# A Minibinder at the Tryptophan Loop of an AhpC/TSA Protein

A tryptophan, set in a loop just ahead of a pair of cysteines, was the landmark of the site examined here. The target was an AhpC/TSA family protein from Ekhidna, possibly a single domain of it, and the binder was an 89-residue miniprotein. Nothing here was measured: every structure and every effect on binding was predicted.

Target sequence: MMKKAIFTIFVLISLQLSAQNVEVVKFSDLQKKMLYTEAPLTVFNFWATWCGPCIKELPHFDNLESNNNNVKVYLVSIDFQNELERVQKFVSKKSLQSDVLFLDEKDPDDYMGKVSQEWSGAIPATLFVTDLGKTYFHEKAFTKEELEKTVKKYLN

Starting binder: EVDGIDVEIEKPSENGSPLLFLSNKELGYPPVRDLETGNVLLAGDYDKFGNPKKVKKLQRKFLKKARKAKNPEEVLKAFEEFLKELEKV

Co-folded model of the target and the binder:
Amino acid sequence: MMKKAIFTIFVLISLQLSAQNVEVVKFSDLQKKMLYTEAPLTVFNFWATWCGPCIKELPHFDNLESNNNNVKVYLVSIDFQNELERVQKFVSKKSLQSDVLFLDEKDPDDYMGKVSQEWSGAIPATLFVTDLGKTYFHEKAFTKEELEKTVKKYLN
Amino acid sequence: EVDGIDVEIEKPSENGSPLLFLSNKELGYPPVRDLETGNVLLAGDYDKFGNPKKVKKLQRKFLKKARKAKNPEEVLKAFEEFLKELEKV
Repeated sequence: MMKKAIFTIFVLISLQLSAQNVEVVKFSDLQKKMLYTEAPLTVFNFWATWCGPCIKELPHFDNLESNNNNVKVYLVSIDFQNELERVQKFVSKKSLQSDVLFLDEKDPDDYMGKVSQEWSGAIPATLFVTDLGKTYFHEKAFTKEELEKTVKKYLN
Repeated sequence: EVDGIDVEIEKPSENGSPLLFLSNKELGYPPVRDLETGNVLLAGDYDKFGNPKKVKKLQRKFLKKARKAKNPEEVLKAFEEFLKELEKV
């Protein structure tokens, strides 16, 4: 009786923690995470709940941290400001394990150029930041194999 | 095909703006426009096209037109032009 109750409580606590990983940030907060990285490679993947190619690649990014202790991943939603609940439901439904950031900015033109001047405005897009402060920006969808090759390259 | 563009206006969040979704099931490149702010986001895997500089110019051209559009029909016309030009890349 008591051992079954302890197991049930532990499972419920784990589910609640998984549902609480969406952090609402302004661009200035996101920029701090880009400047103060603690992993050898930090990955910022920009996506939206309505973006088919983004959703297709999300599992590749979401699996990076569990497969590599040298990589930190942020899944940065750029869904419009009033869509936070939609993002929260998506994150919960897909059981995303990586830290999810909701970028609470009104106009994408205010931040995209500051992430990379090569960003034409399309998603998916990914910023890689090394622990030496070097950045690499990719405006494309990644296959699993392409992402793994790119991560290996930037960890050297 | 350009003819296969689905046009939907939805209010996905009770407190959010109406959103214009333009999707092409065969191409899978949905632009989304917030109808109150005029902000536009473009989704798609454009890396498969062989001329990335030309593709980026077309993306920027589309986004400028879509943001200035006065109604959903003008956004649709801009997207149709974008798809037509992409076929020529």

In the starting model, the binder's strands lay against the target's Trp50 and Phe80, with a loop and a helix on either flank. Each step altered the running best, initially the starting binder, and was compared with it.

## The helix and the edge of the sheet

In the first step, changing binder arginine 67 to histidine sharply decreased predicted affinity. The arginine had formed a salt bridge with target Asp109, whereas the variant could not be placed confidently on the target. Histidine is shorter and mostly uncharged at neutral pH, so it probably could not sustain that pairing.

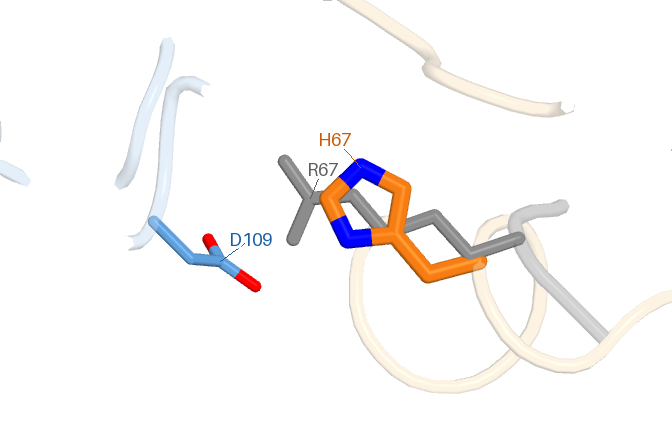
Arginine 67 to histidine beside target Asp109, with the old side chain gray, the new one orange and target residues blue. In every panel, a dashed line is a polar contact in that particular model; a bond that most other predictions lack is treated as absent in the text.

The tyrosine 46 to proline mutant was expected to bind far less avidly than the running best. The binder's loop tyrosine had rested against target Ala122, and without it no dependable complex emerged. That lone contact did little to explain so large a loss.

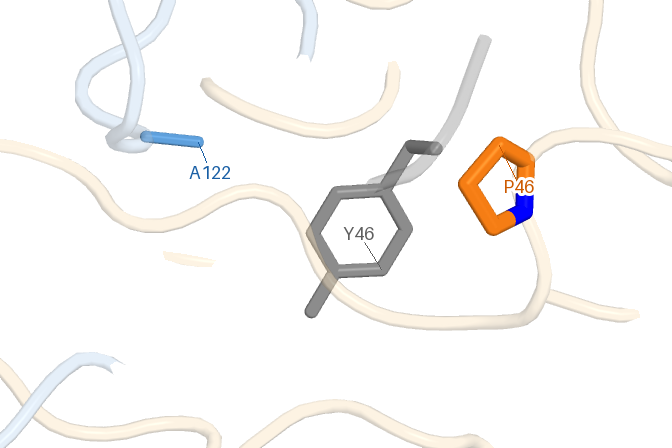
Tyrosine 46 to proline near target Ala122, overlaid on the earlier pose.

With phenylalanine 21 to isoleucine and leucine 42 to tryptophan engineered in together, the binder became a much looser partner in the model. Its Phe21 had touched target Trp50, while its Leu42 had lain against target Ala122 and made a backbone hydrogen bond with Ile123. The variant's position was uncertain, and this step could not separate the two changes.

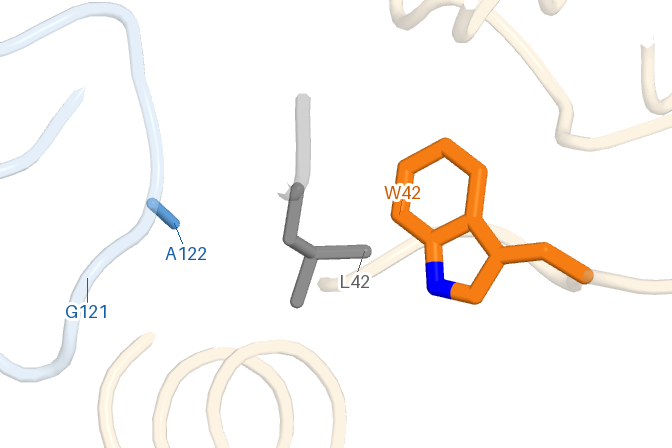
Leucine 42 to tryptophan near target Gly121 and Ala122, overlaid on the earlier pose.

## The loop and helix on the flanks

Once serine 13 to lysine and arginine 67 to lysine were introduced, the predicted interaction persisted almost unaltered, and the pair was not kept. Binder Lys67 formed salt bridges with both Asp107 and Asp109 of the target. However, Lys13 found no stable replacement for the serine's hydrogen bond to target Glu83. The binder's Pro12 also left target Arg86, and its Glu14 approached the like-charged target Glu85. Gains and losses may have cancelled.

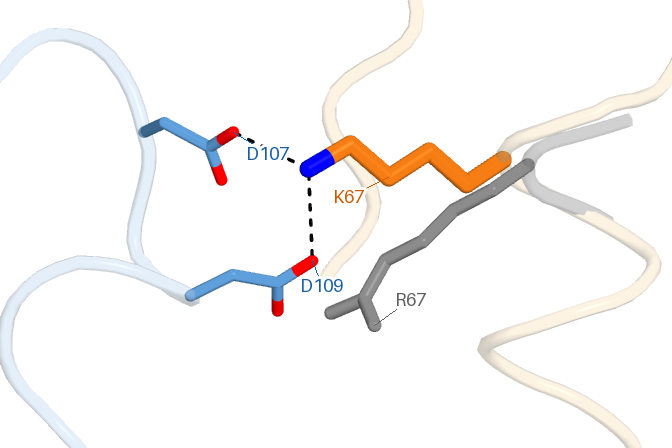
Arginine 67 to lysine beside target Asp107 and Asp109.

Computed affinity fell steeply after binder proline 12 was changed to valine. The proline had leaned on target Arg86, and the valine variant had no reliable placement. Valine branches close to the backbone, which may have suited this loop poorly.

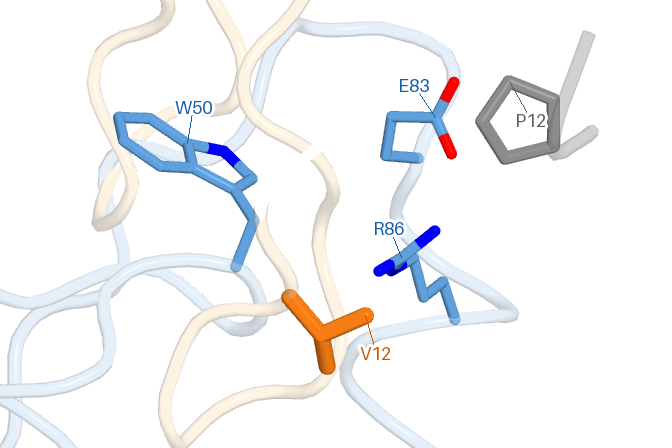
Proline 12 to valine near target Trp50, Glu83 and Arg86, overlaid on the earlier pose.

## Around the target's phenylalanine

The mutant combining serine 13 to proline with leucine 19 to methionine was predicted to bind less avidly. The binder's serine had hydrogen-bonded to target Glu83 and its leucine had packed against target Phe80; afterwards the arrangement was unclear. Proline cannot donate a hydrogen bond and methionine is more flexible than leucine, so either could have been responsible.

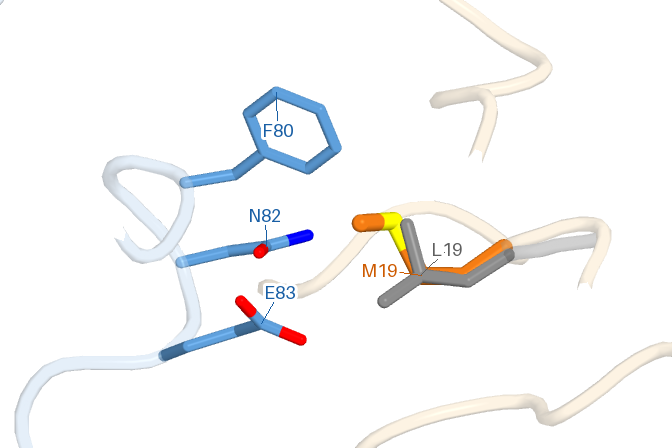
Leucine 19 to methionine near target Phe80, Asn82 and Glu83.

Changing aspartate 34 to phenylalanine made the binder a far looser partner in the prediction. The aspartate had sat against target Phe80, and the variant gave no trustworthy complex. Two aromatic rings can pack well, but there may have been no room for a second here.

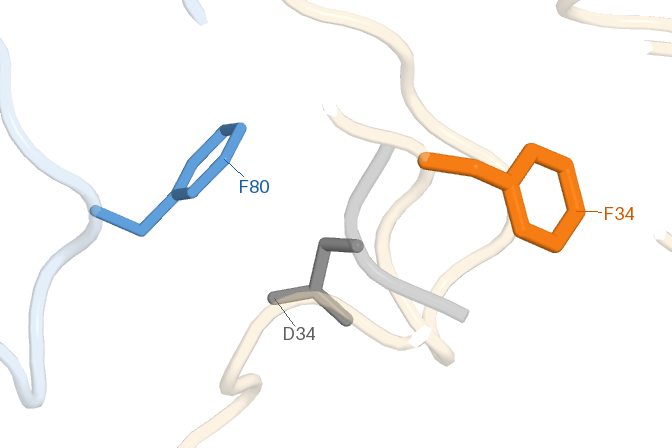
Aspartate 34 to phenylalanine near target Phe80, overlaid on the earlier pose.

When binder proline 12 was changed to glutamate, the modelled interaction weakened. An acid might have paired with target Arg86, which the proline had touched, but no convincing pose appeared. Repulsion from the nearby target Glu83 was one possible reason.

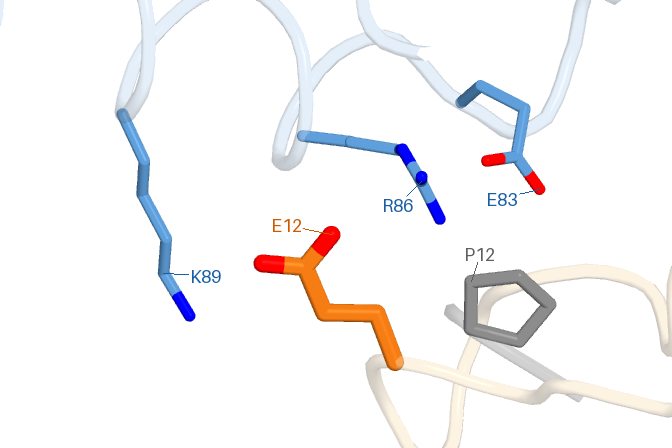
Proline 12 to glutamate near target Glu83, Arg86 and Lys89.

## The central strand and the helix beside it

Following serine 13 to isoleucine and alanine 43 to valine, predicted affinity dropped greatly. The binder's Ser13 had bonded to target Glu83, and its Ala43 had nestled against target Trp50 and Cys51. The variant could not be positioned with confidence. The missing hydroxyl, crowding by valine, or both could have accounted for this.

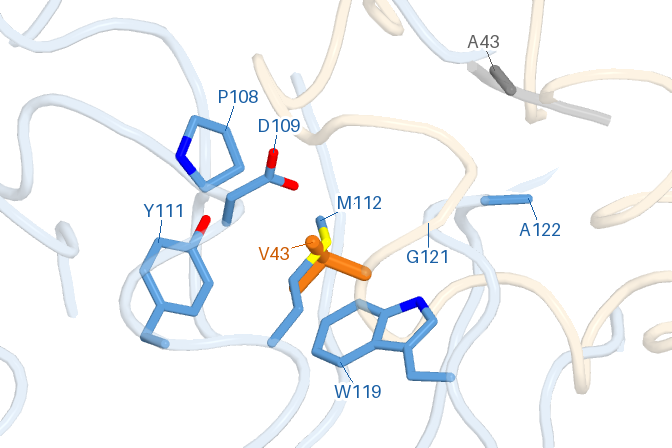
Alanine 43 to valine with target residues including Trp119, Gly121 and Ala122, overlaid on the earlier pose.

The single leucine 42 to tryptophan mutant was expected to bind much less avidly, and it too lacked a dependable pose. The bulky indole presumably fitted badly against target Ala122, perhaps disturbing the binder's backbone bond to target Ile123. This change was therefore enough to explain the earlier double mutant's result, leaving the effect of isoleucine 21 unknown.

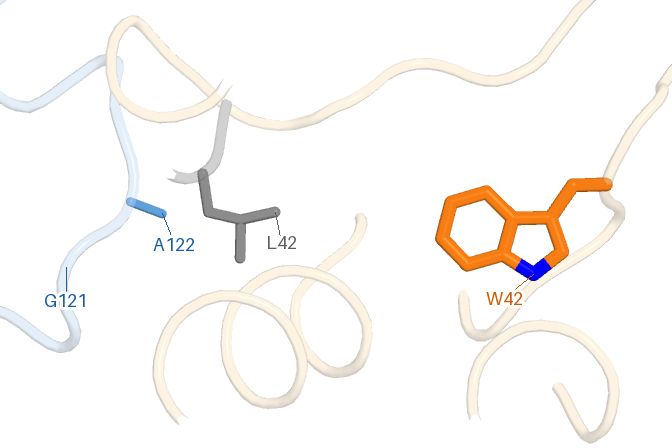
Leucine 42 to tryptophan alone, near target Gly121 and Ala122, overlaid on the earlier pose.

With only arginine 67 to lysine engineered in, the binder was a tighter predicted partner, and this variant became the running best. Arginine had paired with target Asp109 alone, but lysine bridged both Asp107 and Asp109, apparently making fuller use of the acidic patch. By inference, lysine 13 had offset this benefit when the two came together.

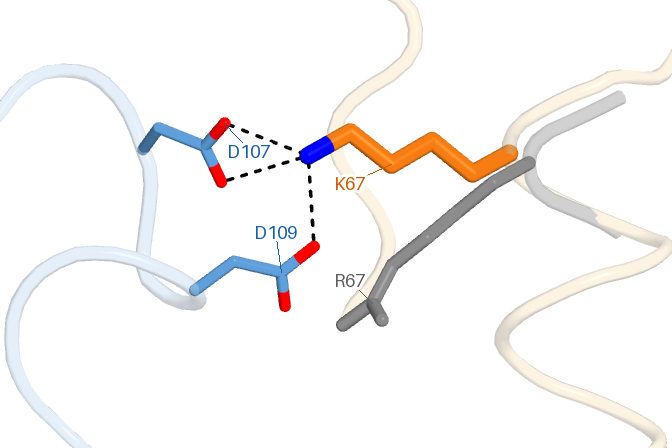
Arginine 67 to lysine alone, with target Asp107 and Asp109.

## Beside the tryptophan and cysteines

Once proline 12 to leucine and proline 30 to glutamate were introduced, the computed interaction strengthened greatly, and both were carried forward. Binder Leu12 kept the contact with target Arg86. Binder Pro30 had only grazed target Trp50, and Glu30 brushed just as lightly along Trp50, Cys51, Gly52 and Pro53.

Elsewhere, binder Ser17 gained a hydrogen bond to target Asn82, and binder Tyr46 spread onto target Ile123 and Pro124. Binder Asp45 left target Ala141, Asp47 lost its salt bridge to target Lys140, and Lys56 lost its bond to the backbone of target Glu118. This mixed exchange did not readily explain the gain, and neither change could be credited from this step alone.

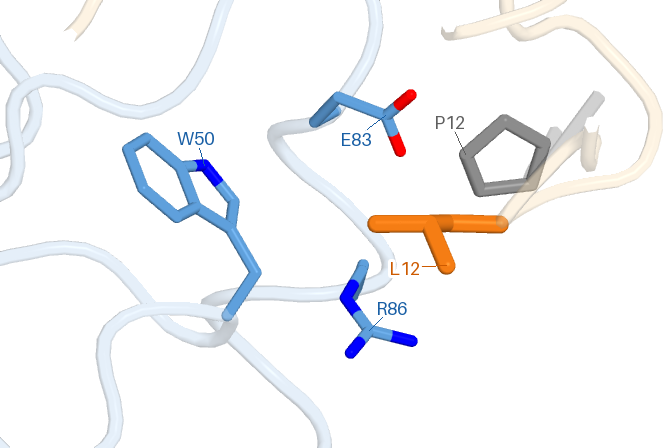
Proline 12 to leucine near target Trp50, Glu83 and Arg86.

## Along the target's serine and glycine loop

Predicted affinity decreased heavily following serine 13 to asparagine and arginine 60 to glutamine. Binder Ser13 had bonded to target Glu83, while binder Arg60 had lain over target Ser120 and bonded to the backbones of Gln117 and Glu118. The variant's pose was unresolved. Glutamine lacks arginine's reach and charge, though the asparagine may also have contributed.

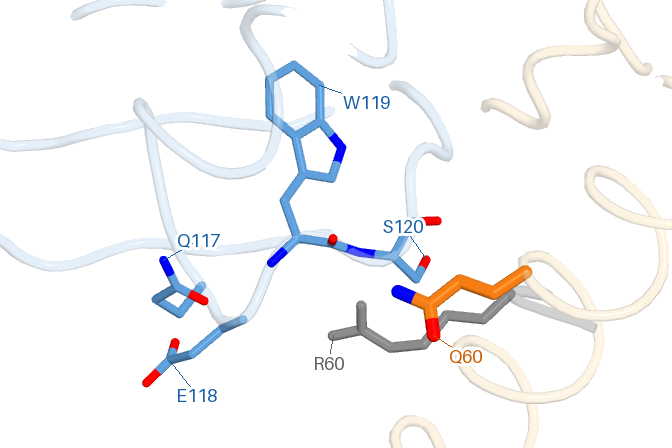
Arginine 60 to glutamine near target Gln117, Glu118, Trp119 and Ser120, overlaid on the earlier pose.

The leucine 63 to glutamate mutant was predicted to bind far less avidly and had no secure placement. The binder's leucine had covered target Gly121, where the absence of a side chain allows close packing. A carboxylate there would probably have been partly buried, and unfavorably near target Asp109.

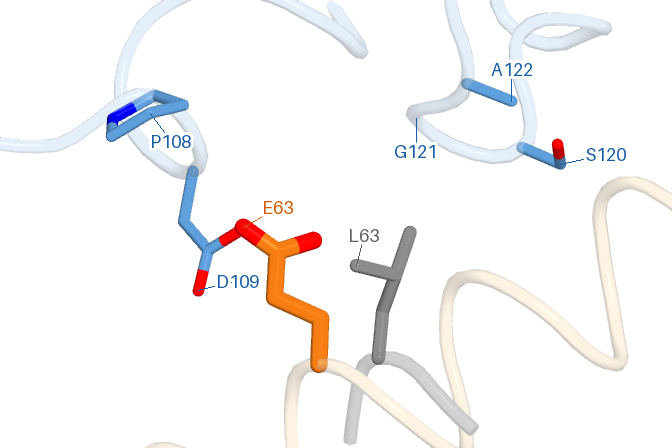
Leucine 63 to glutamate near target Asp109, Ser120, Gly121 and Ala122, overlaid on the earlier pose.

With glycine 16 to tyrosine and leucine 42 to phenylalanine, the model made the binder a much looser partner, of uncertain position. Binder Gly16 had skimmed target Asn82 and Glu83, and binder Leu42 had met target Ala122 and Ile123. The result fitted a poor tolerance for rings at position 42, but replacing a flexible loop glycine could also have been costly.

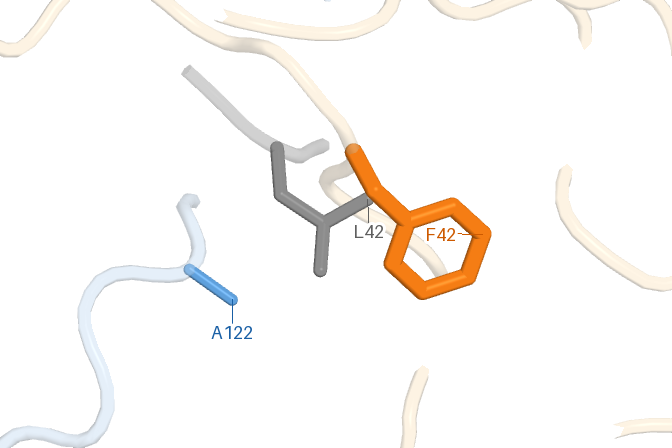
Leucine 42 to phenylalanine near target Ala122, overlaid on the earlier pose.

## The rim and the tryptophan face

When tyrosine 46 to proline was introduced into the running best, the predicted interaction strengthened, and the change was kept. The tyrosine had by then contacted target Ala122, Ile123, Pro124, Glu139 and Lys140, with a hydrogen bond to the Ile123 backbone. Proline touched only Glu139, and binder Arg60 lost its bond to target Glu118. However, binder Asp45 now packed against target Lys140 and bonded to the backbone of Ala141, while binder Asp47 regained its salt bridge to Lys140.

Proline may have set the loop so that its acidic neighbors engaged better. The same change had been strongly unfavorable in the starting binder, so its value evidently depended on the intervening changes.

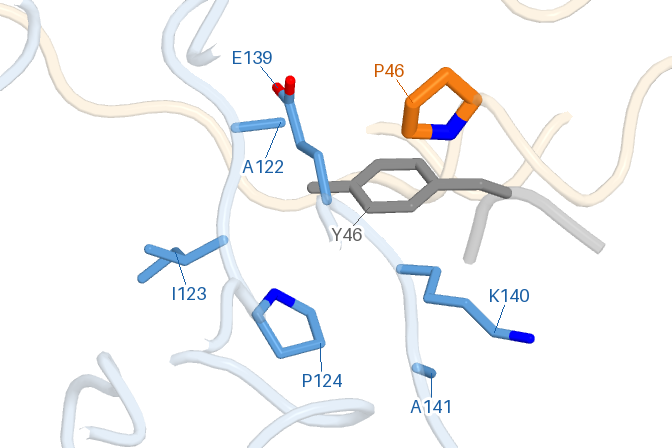
Tyrosine 46 to proline with target Ala122, Ile123, Pro124, Glu139, Lys140 and Ala141.

Computed affinity was roughly maintained when leucine 12 was changed back to proline, and the running best retained leucine. Leucine had touched target Trp50 and Arg86, and proline touched only Arg86. Binder Ser17 lost its bond to target Asn82, while binder Val32 and Asp45 gained packing against target Phe80 and Ala141, respectively. Leucine thus seemed dispensable here, which pointed indirectly to glutamate 30 as the source of their shared gain.

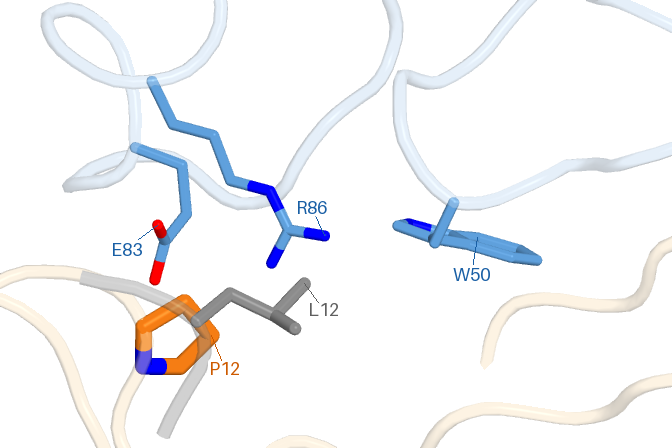
Leucine 12 to proline near target Trp50, Glu83 and Arg86.

The phenylalanine 21 to proline mutant was expected to bind much less avidly. The binder's ring had packed against target Trp50, whereas proline held no lasting contact. The pose shifted, separating binder Leu12, Ser13 and Pro46 from target Trp50, Glu83 and Glu139, respectively. Proline probably both removed the aromatic packing and distorted the strand.

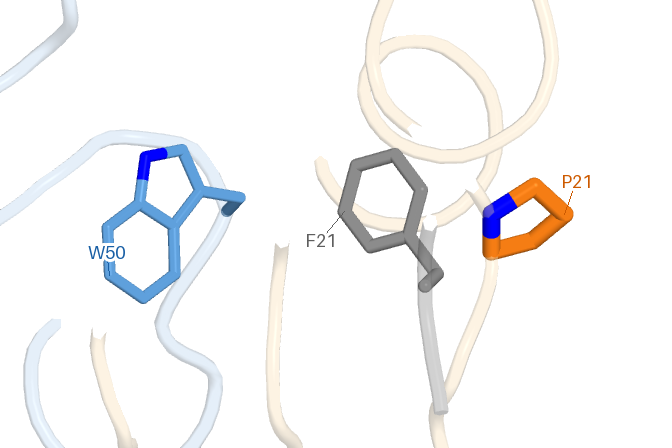
Phenylalanine 21 to proline beside target Trp50.

## The interface as a whole

The best design carried four changes: proline 12 to leucine, proline 30 to glutamate, tyrosine 46 to proline and arginine 67 to lysine. It was predicted to bind far better than the starting binder, with a confidently modelled interface.

Final binder: EVDGIDVEIEKLSENGSPLLFLSNKELGYEPVRDLETGNVLLAGDPDKFGNPKKVKKLQRKFLKKAKKAKNPEEVLKAFEEFLKELEKV

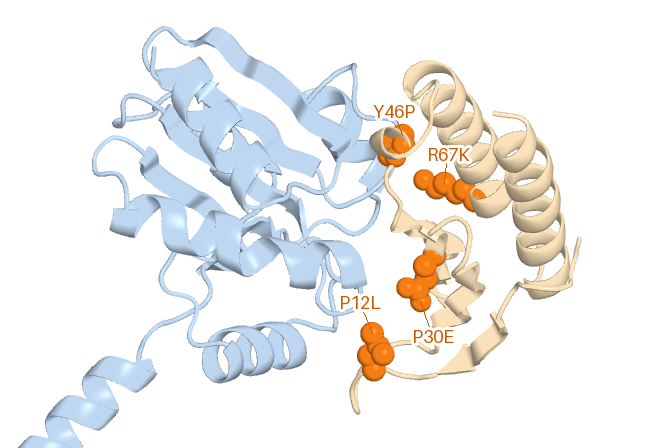
The final complex, with the target pale blue, the binder pale orange and the side chains that differ from the start as orange spheres.

The predictions favored a largely nonpolar center, with binder Leu19, Phe21, Val32, Leu41 and Ala43 covering the target's Trp50 and Phe80. Next to it, binder Leu42 and Gly44 made backbone hydrogen bonds with target Ile123, and Leu63 covered target Gly121.

Around that center, they favored lysine at binder position 67 for target Asp107 and Asp109, and aspartates at 45 and 47 beside target Lys140. Binder Ser13 and Arg60 supplied hydrogen bonds to target Glu83 and the Gln117 backbone, though neither was varied alone. Position 12 accepted proline or leucine, glutamate at 30 was probably helpful, and proline at 46 paid off only after the other changes were in place.

The predictions argued against bulky rings at binder positions 34 and 42, proline at 21, an acid at 63, histidine at 67, and valine or glutamate at 12.